Reshaping a nanobody against a bacterial recombinase domain

Our target is a bacterial recombinase domain-containing protein, or possibly one domain of it. The site combines helical residues (Lys70, Lys71, Ile73, Pro74, Met78, Leu82), strand residues (Tyr7, Ile14) and loop residues (Met1, Leu3, Pro4, Glu12).

The target sequence: MKLPYGYVLAGEEIIVHEGKADVVRSIFEYYLVGASLGKIVDMLFAKSIPSPTGNPKWTRAAVDKLLTNKKYIPIVGMKVYLDTQFEKGHRCNVDYDKAGHPRKSTRYQSSSIEME

We start from this nanobody: EVQLVESGGGQVETGGSLRLSCQASGSIRSILFMAWFRQRPGKEREFVATIDSGNGGTTYGSSVKGRFTISRDNAKSTVYLQMNSLKPEDTAVYYCYALTLDGESWGQGTQVTVSS

Folding the sequences together gives this model.
């Protein structure tokens, strides 16, 4: 059984590690106020917060993976999670230039978690 | 390996009430949260309500807030959805949902029909 960053076992119970949960909440908050993945990585490094694998610096991919992980809904709440998915979809659409490259058009409804 | 069984669906008049139940079994200690979704005729499955397995925090979809209440028993193996002030627009198949460390589980669904 692999536990996501922010969770620990207490006996047989899965509980939140509050220190790491604060890091998770900060990552979501920074993203929602407009920070890029790279900026979030830099902010975590400046605070000496190691990656889930123990590296001194997170990767952009690790931050992105965390932001899309439904397992963080208990830590950040459903609204923050869904707002984050909406913002990620919005940023993808803005990344396309006037050359007509295909756009990723992802729409969240307030009642969806991107699942069938 | 979590199994979810819904009950309590049925037919009710506009303005009426129903209470749905969802019993979880199997590897229930791996559950991070439980939720209710619904699928209205011709629509995509949409979020209704969630309750965290840890602190019991709740979140509701905007179309049901104030009318529906999610709750659970002390064992965290059964969740309920109390549906008040029902409208024809609430007619749907209601699905119980659990997110676990290993993936997600869905119930078979229970039909709720609200007649005008």

Numbering runs sequentially along each chain, without an antibody scheme. Every structure and binding outcome here is computed, and none is measured. Each design changes the best binder so far, the incumbent, and is compared with it.

Design 1. We begin in CDR3 with Thr100Ala, where the threonine only brushes target Lys71. The change likely makes a tighter binder in the model, and it becomes the incumbent. Alanine still grazes Lys71, but the nanobody shifts, bringing its framework Phe47 against target Met115. Any benefit is probably indirect.

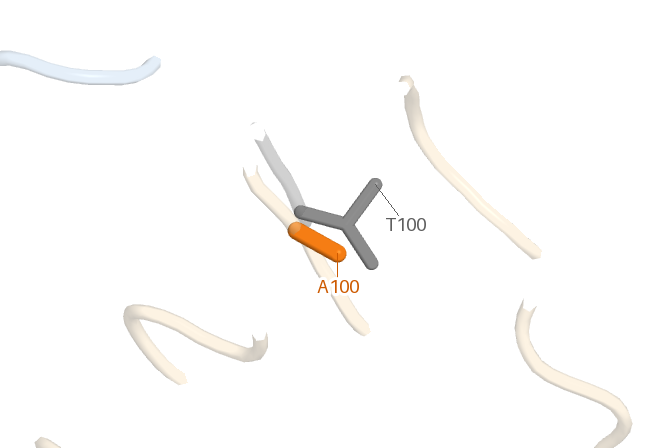
Thr100Ala, with the old binder laid onto the new pose, in the colours used for all close-ups: old side chain gray, new one orange and target residues blue, though none is near enough to draw here. In every panel, a dashed line is a polar contact in that particular model; the text counts only contacts that most of the models share.

Design 2. Next door is Leu99Tyr. The leucine rests against target Lys70 and Lys71, whose long hydrocarbon stems offer a greasy surface. This form is predicted to perform far worse than the incumbent. The model cannot place it reliably, perhaps because tyrosine is too bulky for that surface.

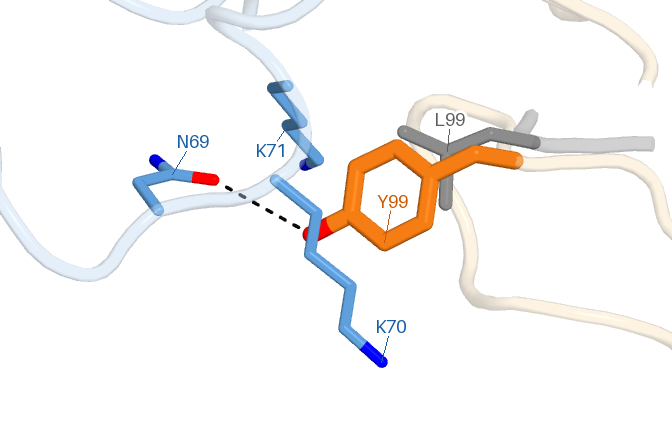
Leu99Tyr beside target Asn69, Lys70 and Lys71.

Design 3. Now take Asp52Pro/Tyr97His/Leu99Phe. Asp52 in CDR2 contacts target Pro74; in CDR3, Tyr97 skims target Lys70 and Leu99 meets both lysines. The prediction is that this combination probably binds worse. Phe99 keeps the lysines, but Pro52 and His97 make no lasting contact, and as the binder moves, its Leu101 leaves target Leu3. We cannot apportion the blame.

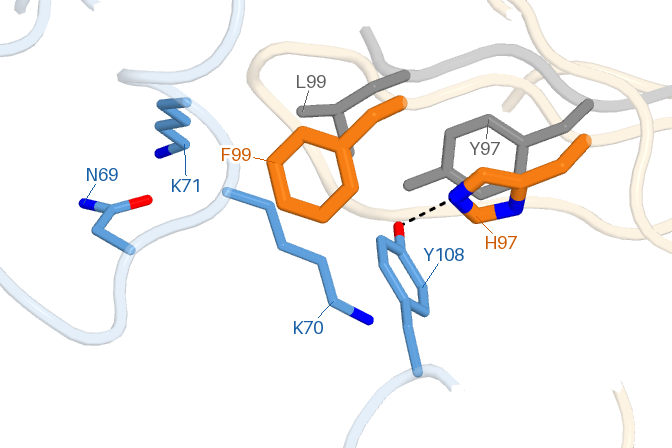
Leu99Phe and Tyr97His with target Asn69, Lys70, Lys71 and Tyr108.

Design 4. Consider Ile28Thr/Asp52Asn/Gly57Lys. Ile28 in CDR1 and Gly57 in CDR2 have no regular partner, while Asp52 lies against target Pro74. According to the structural model, binding increases greatly, and all three changes carry forward. Asn52 keeps the Pro74 contact and adds a hydrogen bond to its backbone, something an amide can donate and a charged aspartate cannot. Thr28 and Lys57 stay unengaged. That bond is a plausible explanation, though no design isolates it.

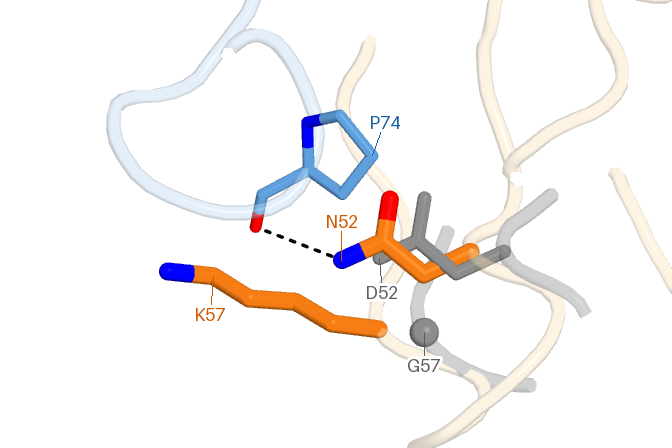
Asp52Asn and Gly57Lys with target Pro74.

Design 5. With Leu99Pro, we return to the residue lying across target Lys70 and Lys71. The predicted effect is strongly unfavorable, and no dependable complex emerges. Proline constrains the backbone and removes its hydrogen-bond donor, so it may distort the start of CDR3.

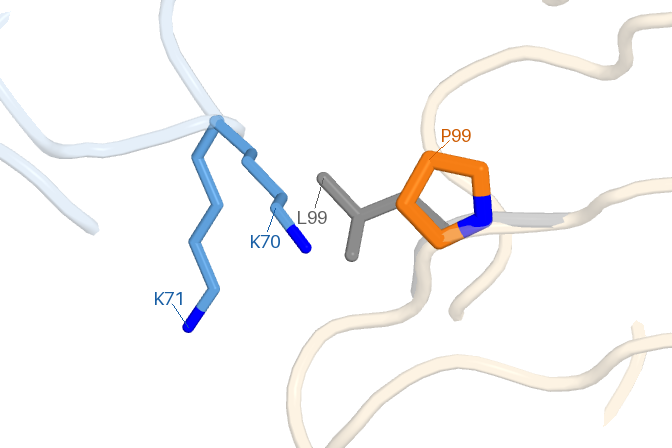
Leu99Pro, laid onto the earlier design's pose, with target Lys70 and Lys71.

Design 6. Leu101Phe alters a CDR3 residue that nestles among target Met1, Leu3, Pro4 and Ile14, its backbone hydrogen-bonded to target Lys71. In the model, this likely makes a much looser binder. Phenylalanine keeps all those interactions and also leans on Lys71, yet the binder's Leu32 loses target Ile14. The ring may be crowding a neighbour that shares this hydrophobic patch.

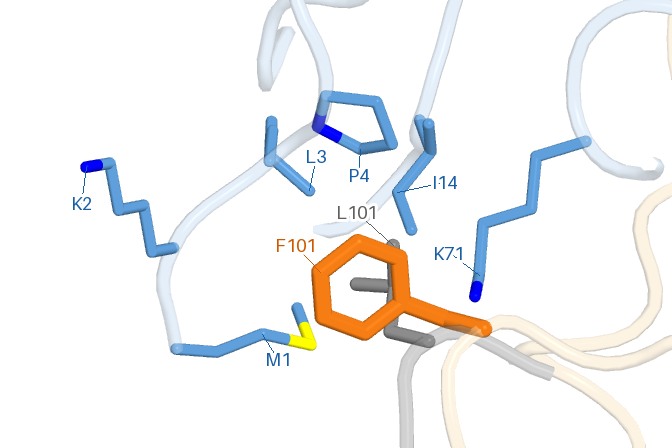
Leu101Phe among target Met1, Lys2, Leu3, Pro4, Ile14 and Lys71.

Design 7. Over in CDR1, Leu32Tyr replaces a leucine touching target Ile14 and Lys71. This form is expected to perform far worse than the incumbent. Tyrosine additionally reaches target Pro4 and Tyr7, and binder Lys76 gains a salt bridge to target Glu13. But binder Arg29 loses its bridge to target Glu12, Thr50 leaves target Met78, and Leu101 leaves target Leu3. Accommodating the ring seems to cost more than it brings.

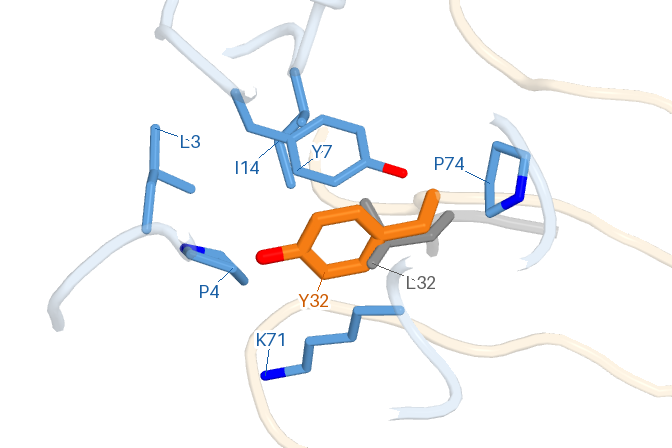
Leu32Tyr with target Leu3, Pro4, Tyr7, Ile14, Lys71 and Pro74.

Design 8. Phe33Ile changes the CDR1 ring that sits against target Ile73 and Pro74. By prediction, it probably binds far worse, and its placement is uncertain. Isoleucine is hydrophobic too, so shape is the likely issue: a flat aromatic face suits a proline ring in a way a branched chain may not.

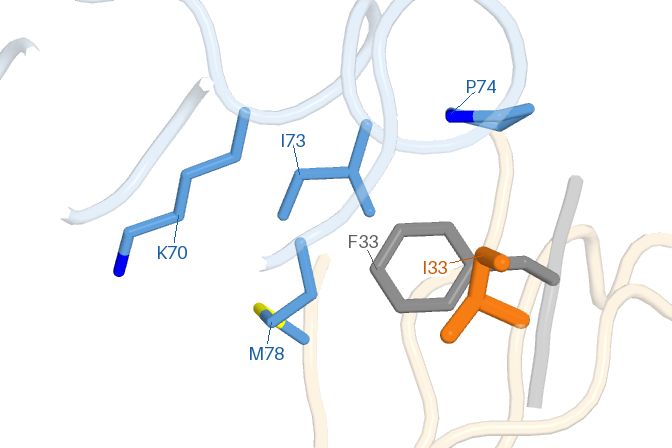
Phe33Ile near target Lys70, Ile73, Pro74 and Met78.

Design 9. Next comes Arg29Gln/Thr58Val/Leu99Ala. Arg29 in CDR1 forms the salt bridge to target Glu12, Thr58 in CDR2 has no consistent contact, and Leu99 covers the two target lysines. The structural model says binding decreases sharply. Gln29 merely grazes target Glu12 and Ile14, Val58 and Ala99 hold nothing, and the binder moves, taking Thr50 off target Met78. Losing the charge pair and losing the lysine packing could both contribute.

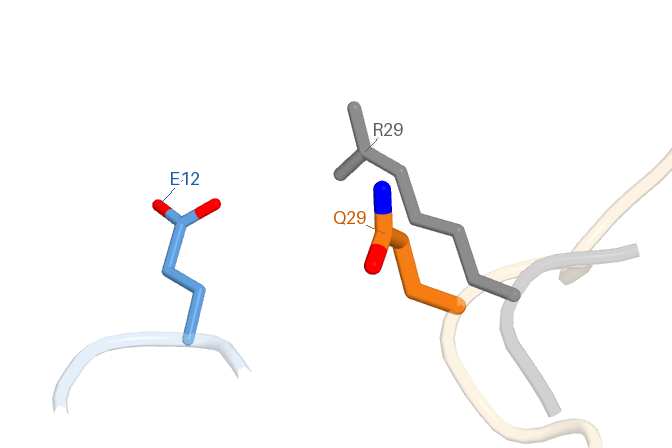
Arg29Gln with target Glu12.

Design 10. In Leu32Asp/Thr59His/Ala100Val, the outgoing Leu32 contacts target Ile14 and Lys71, while Thr59 in CDR2 brushes target Met78 and Ala100 brushes Lys71. The computed verdict is strongly unfavorable, with no trustworthy arrangement of the pair. Putting a charge against a hydrophobic patch is an obvious suspect, but the other changes may matter too.

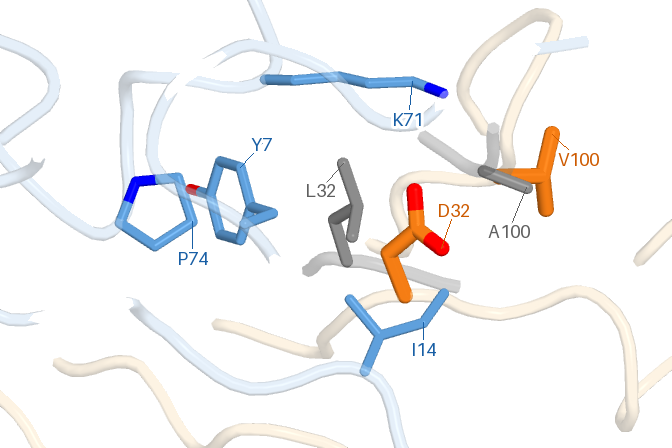
Leu32Asp and Ala100Val with target Tyr7, Ile14, Lys71 and Pro74.

Design 11. Then we have Thr50Ser/Asn52Gly/Tyr97His. Thr50 in CDR2 touches target Met78, Asn52 hydrogen-bonds to the backbone of target Pro74, and Tyr97 skims target Lys70. The model suggests a much looser binder and cannot settle where it sits. Glycine has no amide side chain for that bond and serine lacks threonine's methyl, so CDR2 may lose its hold, although His97 could share responsibility.

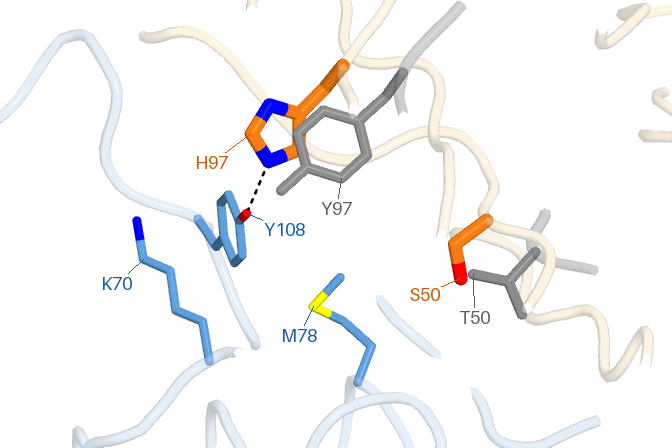
Tyr97His and Thr50Ser with target Lys70, Met78 and Tyr108.

Design 12. Leu101Met revisits the leucine among target Met1, Leu3, Pro4 and Ile14. This form is predicted to perform worse than the incumbent. Methionine keeps those partners and the backbone bond, and adds packing with target Tyr7 and Lys71. Once again, though, binder Leu32 loses Ile14, suggesting that extra reach at 101 comes at that neighbour's expense.

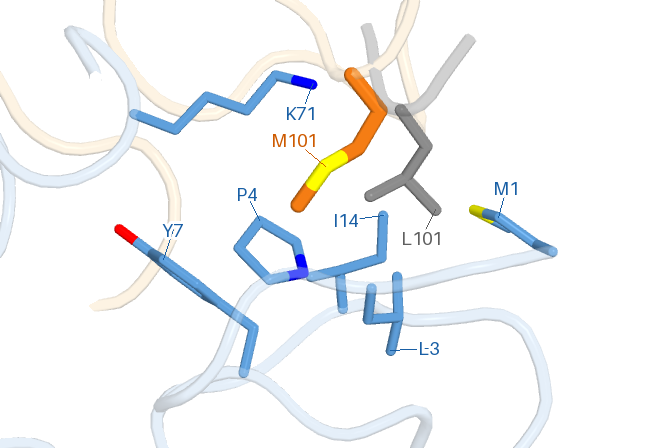
Leu101Met among target Met1, Leu3, Pro4, Tyr7, Ile14 and Lys71.

Design 13. Arg29His/Leu99His/Leu101Ile takes in the salt bridge to target Glu12, the contact with the target lysines, and the leucine in the hydrophobic patch. The model indicates that it probably binds far worse, and offers no reliable complex. Histidine is a short, mostly neutral substitute for arginine and a polar one for leucine, while isoleucine branches nearer the backbone. Any of these could be responsible.

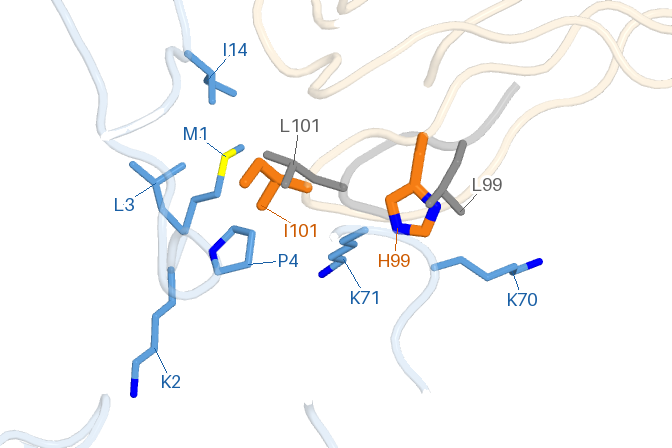
Leu101Ile and Leu99His with target residues including Leu3, Pro4, Ile14, Lys70 and Lys71.

Design 14. Leu99Val shortens the side chain lying on target Lys70 and Lys71. According to the structural model, binding increases, and this becomes the incumbent. Valine keeps both lysines as the nanobody resettles, and binder Glu104 trades its salt bridge to Lys70 for a packing contact. A compact hydrophobic group may let the loop sit more comfortably, though the contacts alone do not explain the gain.

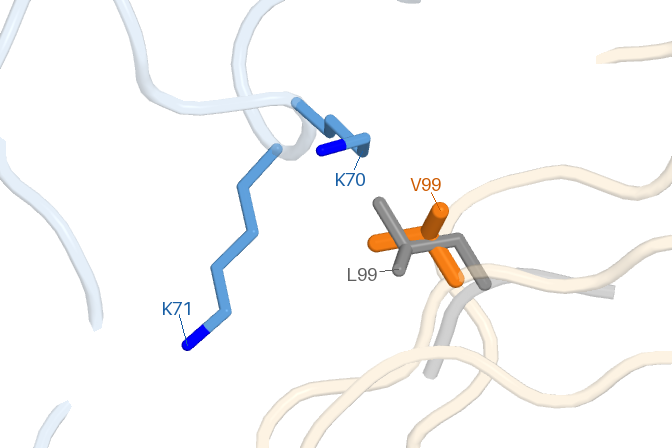
Leu99Val against target Lys70 and Lys71.

Design 15. We turn to Ser30Asp/Tyr97Phe/Leu101Trp. Ser30 in CDR1 grazes target Ile14, Tyr97 grazes target Lys70, and Leu101 occupies the hydrophobic patch. The predicted effect is unfavorable. Asp30 is unengaged, Phe97 presses on Lys70, and Trp101 meets target Pro4, Tyr7, Ile14 and Lys71 but gives up Met1, Leu3 and the backbone bond. The shifted binder gains some contacts, including its Glu104 bridge to Lys70, but its Arg29 loses target Glu12 and its Leu32 loses Tyr7 and Ile14. Crowding by tryptophan is one plausible reading.

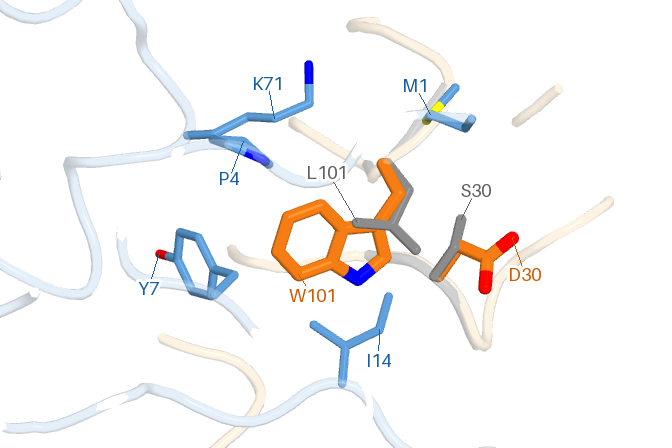
Leu101Trp and Ser30Asp, with the old binder laid onto the new pose, near target Met1, Pro4, Tyr7, Ile14 and Lys71.

Design 16. For Phe33Gln/Thr50Tyr/Val99Glu, recall that Phe33 rests on target Ile73 and Pro74 and Val99 on the target lysines; Thr50 now only brushes target Met78. The prediction points to a much looser binder, with no credible placement. Glutamate beside lysines sounds attractive, but two hydrophobic contact residues turn polar here and a bulky ring arrives, any of which might unseat the binder.

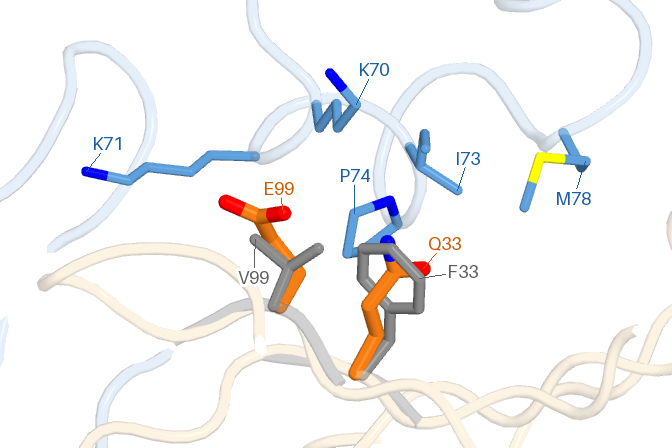
Phe33Gln and Val99Glu, laid onto the earlier design's pose, with target Lys70, Lys71, Ile73, Pro74 and Met78.

Design 17. Arg29Asn/Ser30Ala/Leu101Phe changes the partner of target Glu12, the serine skimming target Ile14, and the leucine in the patch. This form is expected to perform far worse than the incumbent. Asn29 only grazes Ile14, and Ala30 has no steady partner. Phe101 keeps the backbone bond and swaps target Met1 for Tyr7, while binder Leu32 again loses Ile14. The missing salt bridge and the crowding may both count.

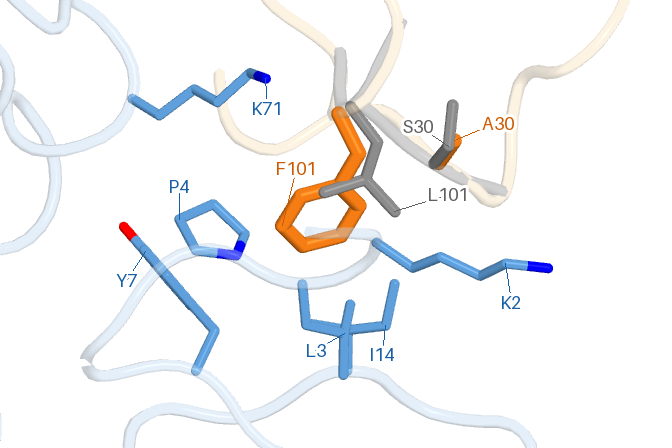
Leu101Phe and Ser30Ala, with the old binder laid onto the new pose, near target Lys2, Leu3, Pro4, Tyr7, Ile14 and Lys71.

Design 18. Asp102Phe replaces a CDR3 residue with no persistent target contact. The model says it probably binds worse than the incumbent. The ring reaches target Met1 and the binder shifts, but the contacts leave the decline unexplained.

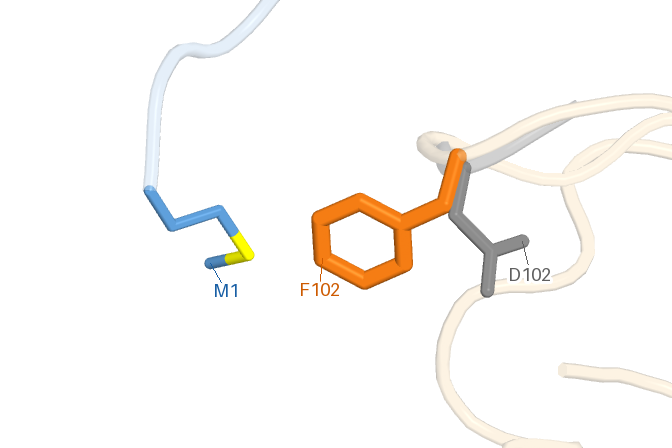
Asp102Phe, with the old binder laid onto the new pose, beside target Met1.

The best overall is therefore design 14, carrying Ile28Thr/Asp52Asn/Gly57Lys/Leu99Val/Thr100Ala. It is predicted to bind far better than the starting nanobody, with a confidently modelled interface.

Its sequence: EVQLVESGGGQVETGGSLRLSCQASGSTRSILFMAWFRQRPGKEREFVATINSGNGKTTYGSSVKGRFTISRDNAKSTVYLQMNSLKPEDTAVYYCYAVALDGESWGQGTQVTVSS

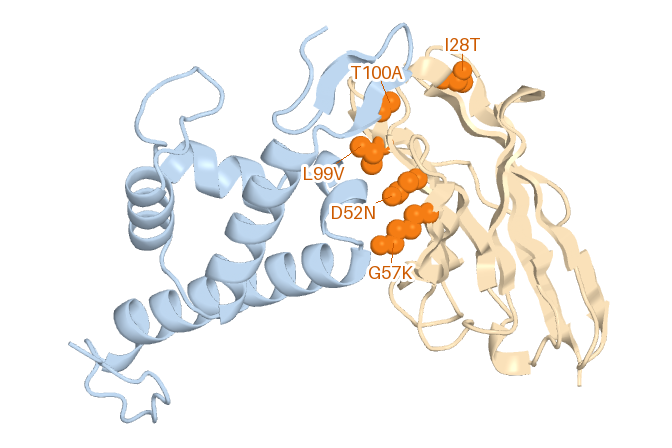
The final complex, with the target pale blue, the binder pale orange and side chains that differ from the start as orange spheres.

So what does this target want? The predictions favor leucines at binder positions 32 and 101, sharing the patch around target Ile14, with the backbone of 101 bonded to target Lys71. They favor phenylalanine at 33 against target Ile73 and Pro74, a compact valine at 99 on the target's lysine stems, and alanine over threonine at 100. Arginine at 29 pairing with target Glu12 and asparagine at 52 bonding to the Pro74 backbone also appear preferred, although both were changed only in combinations. Framework Phe37 and Phe47 rest on target Met78, but were never varied.

The predictions argue against larger side chains at 32 and 101, tyrosine or proline at 99, and giving up the ring at 33. On this surface, a side chain that touches more of the target often does so at the expense of a contact the binder already has.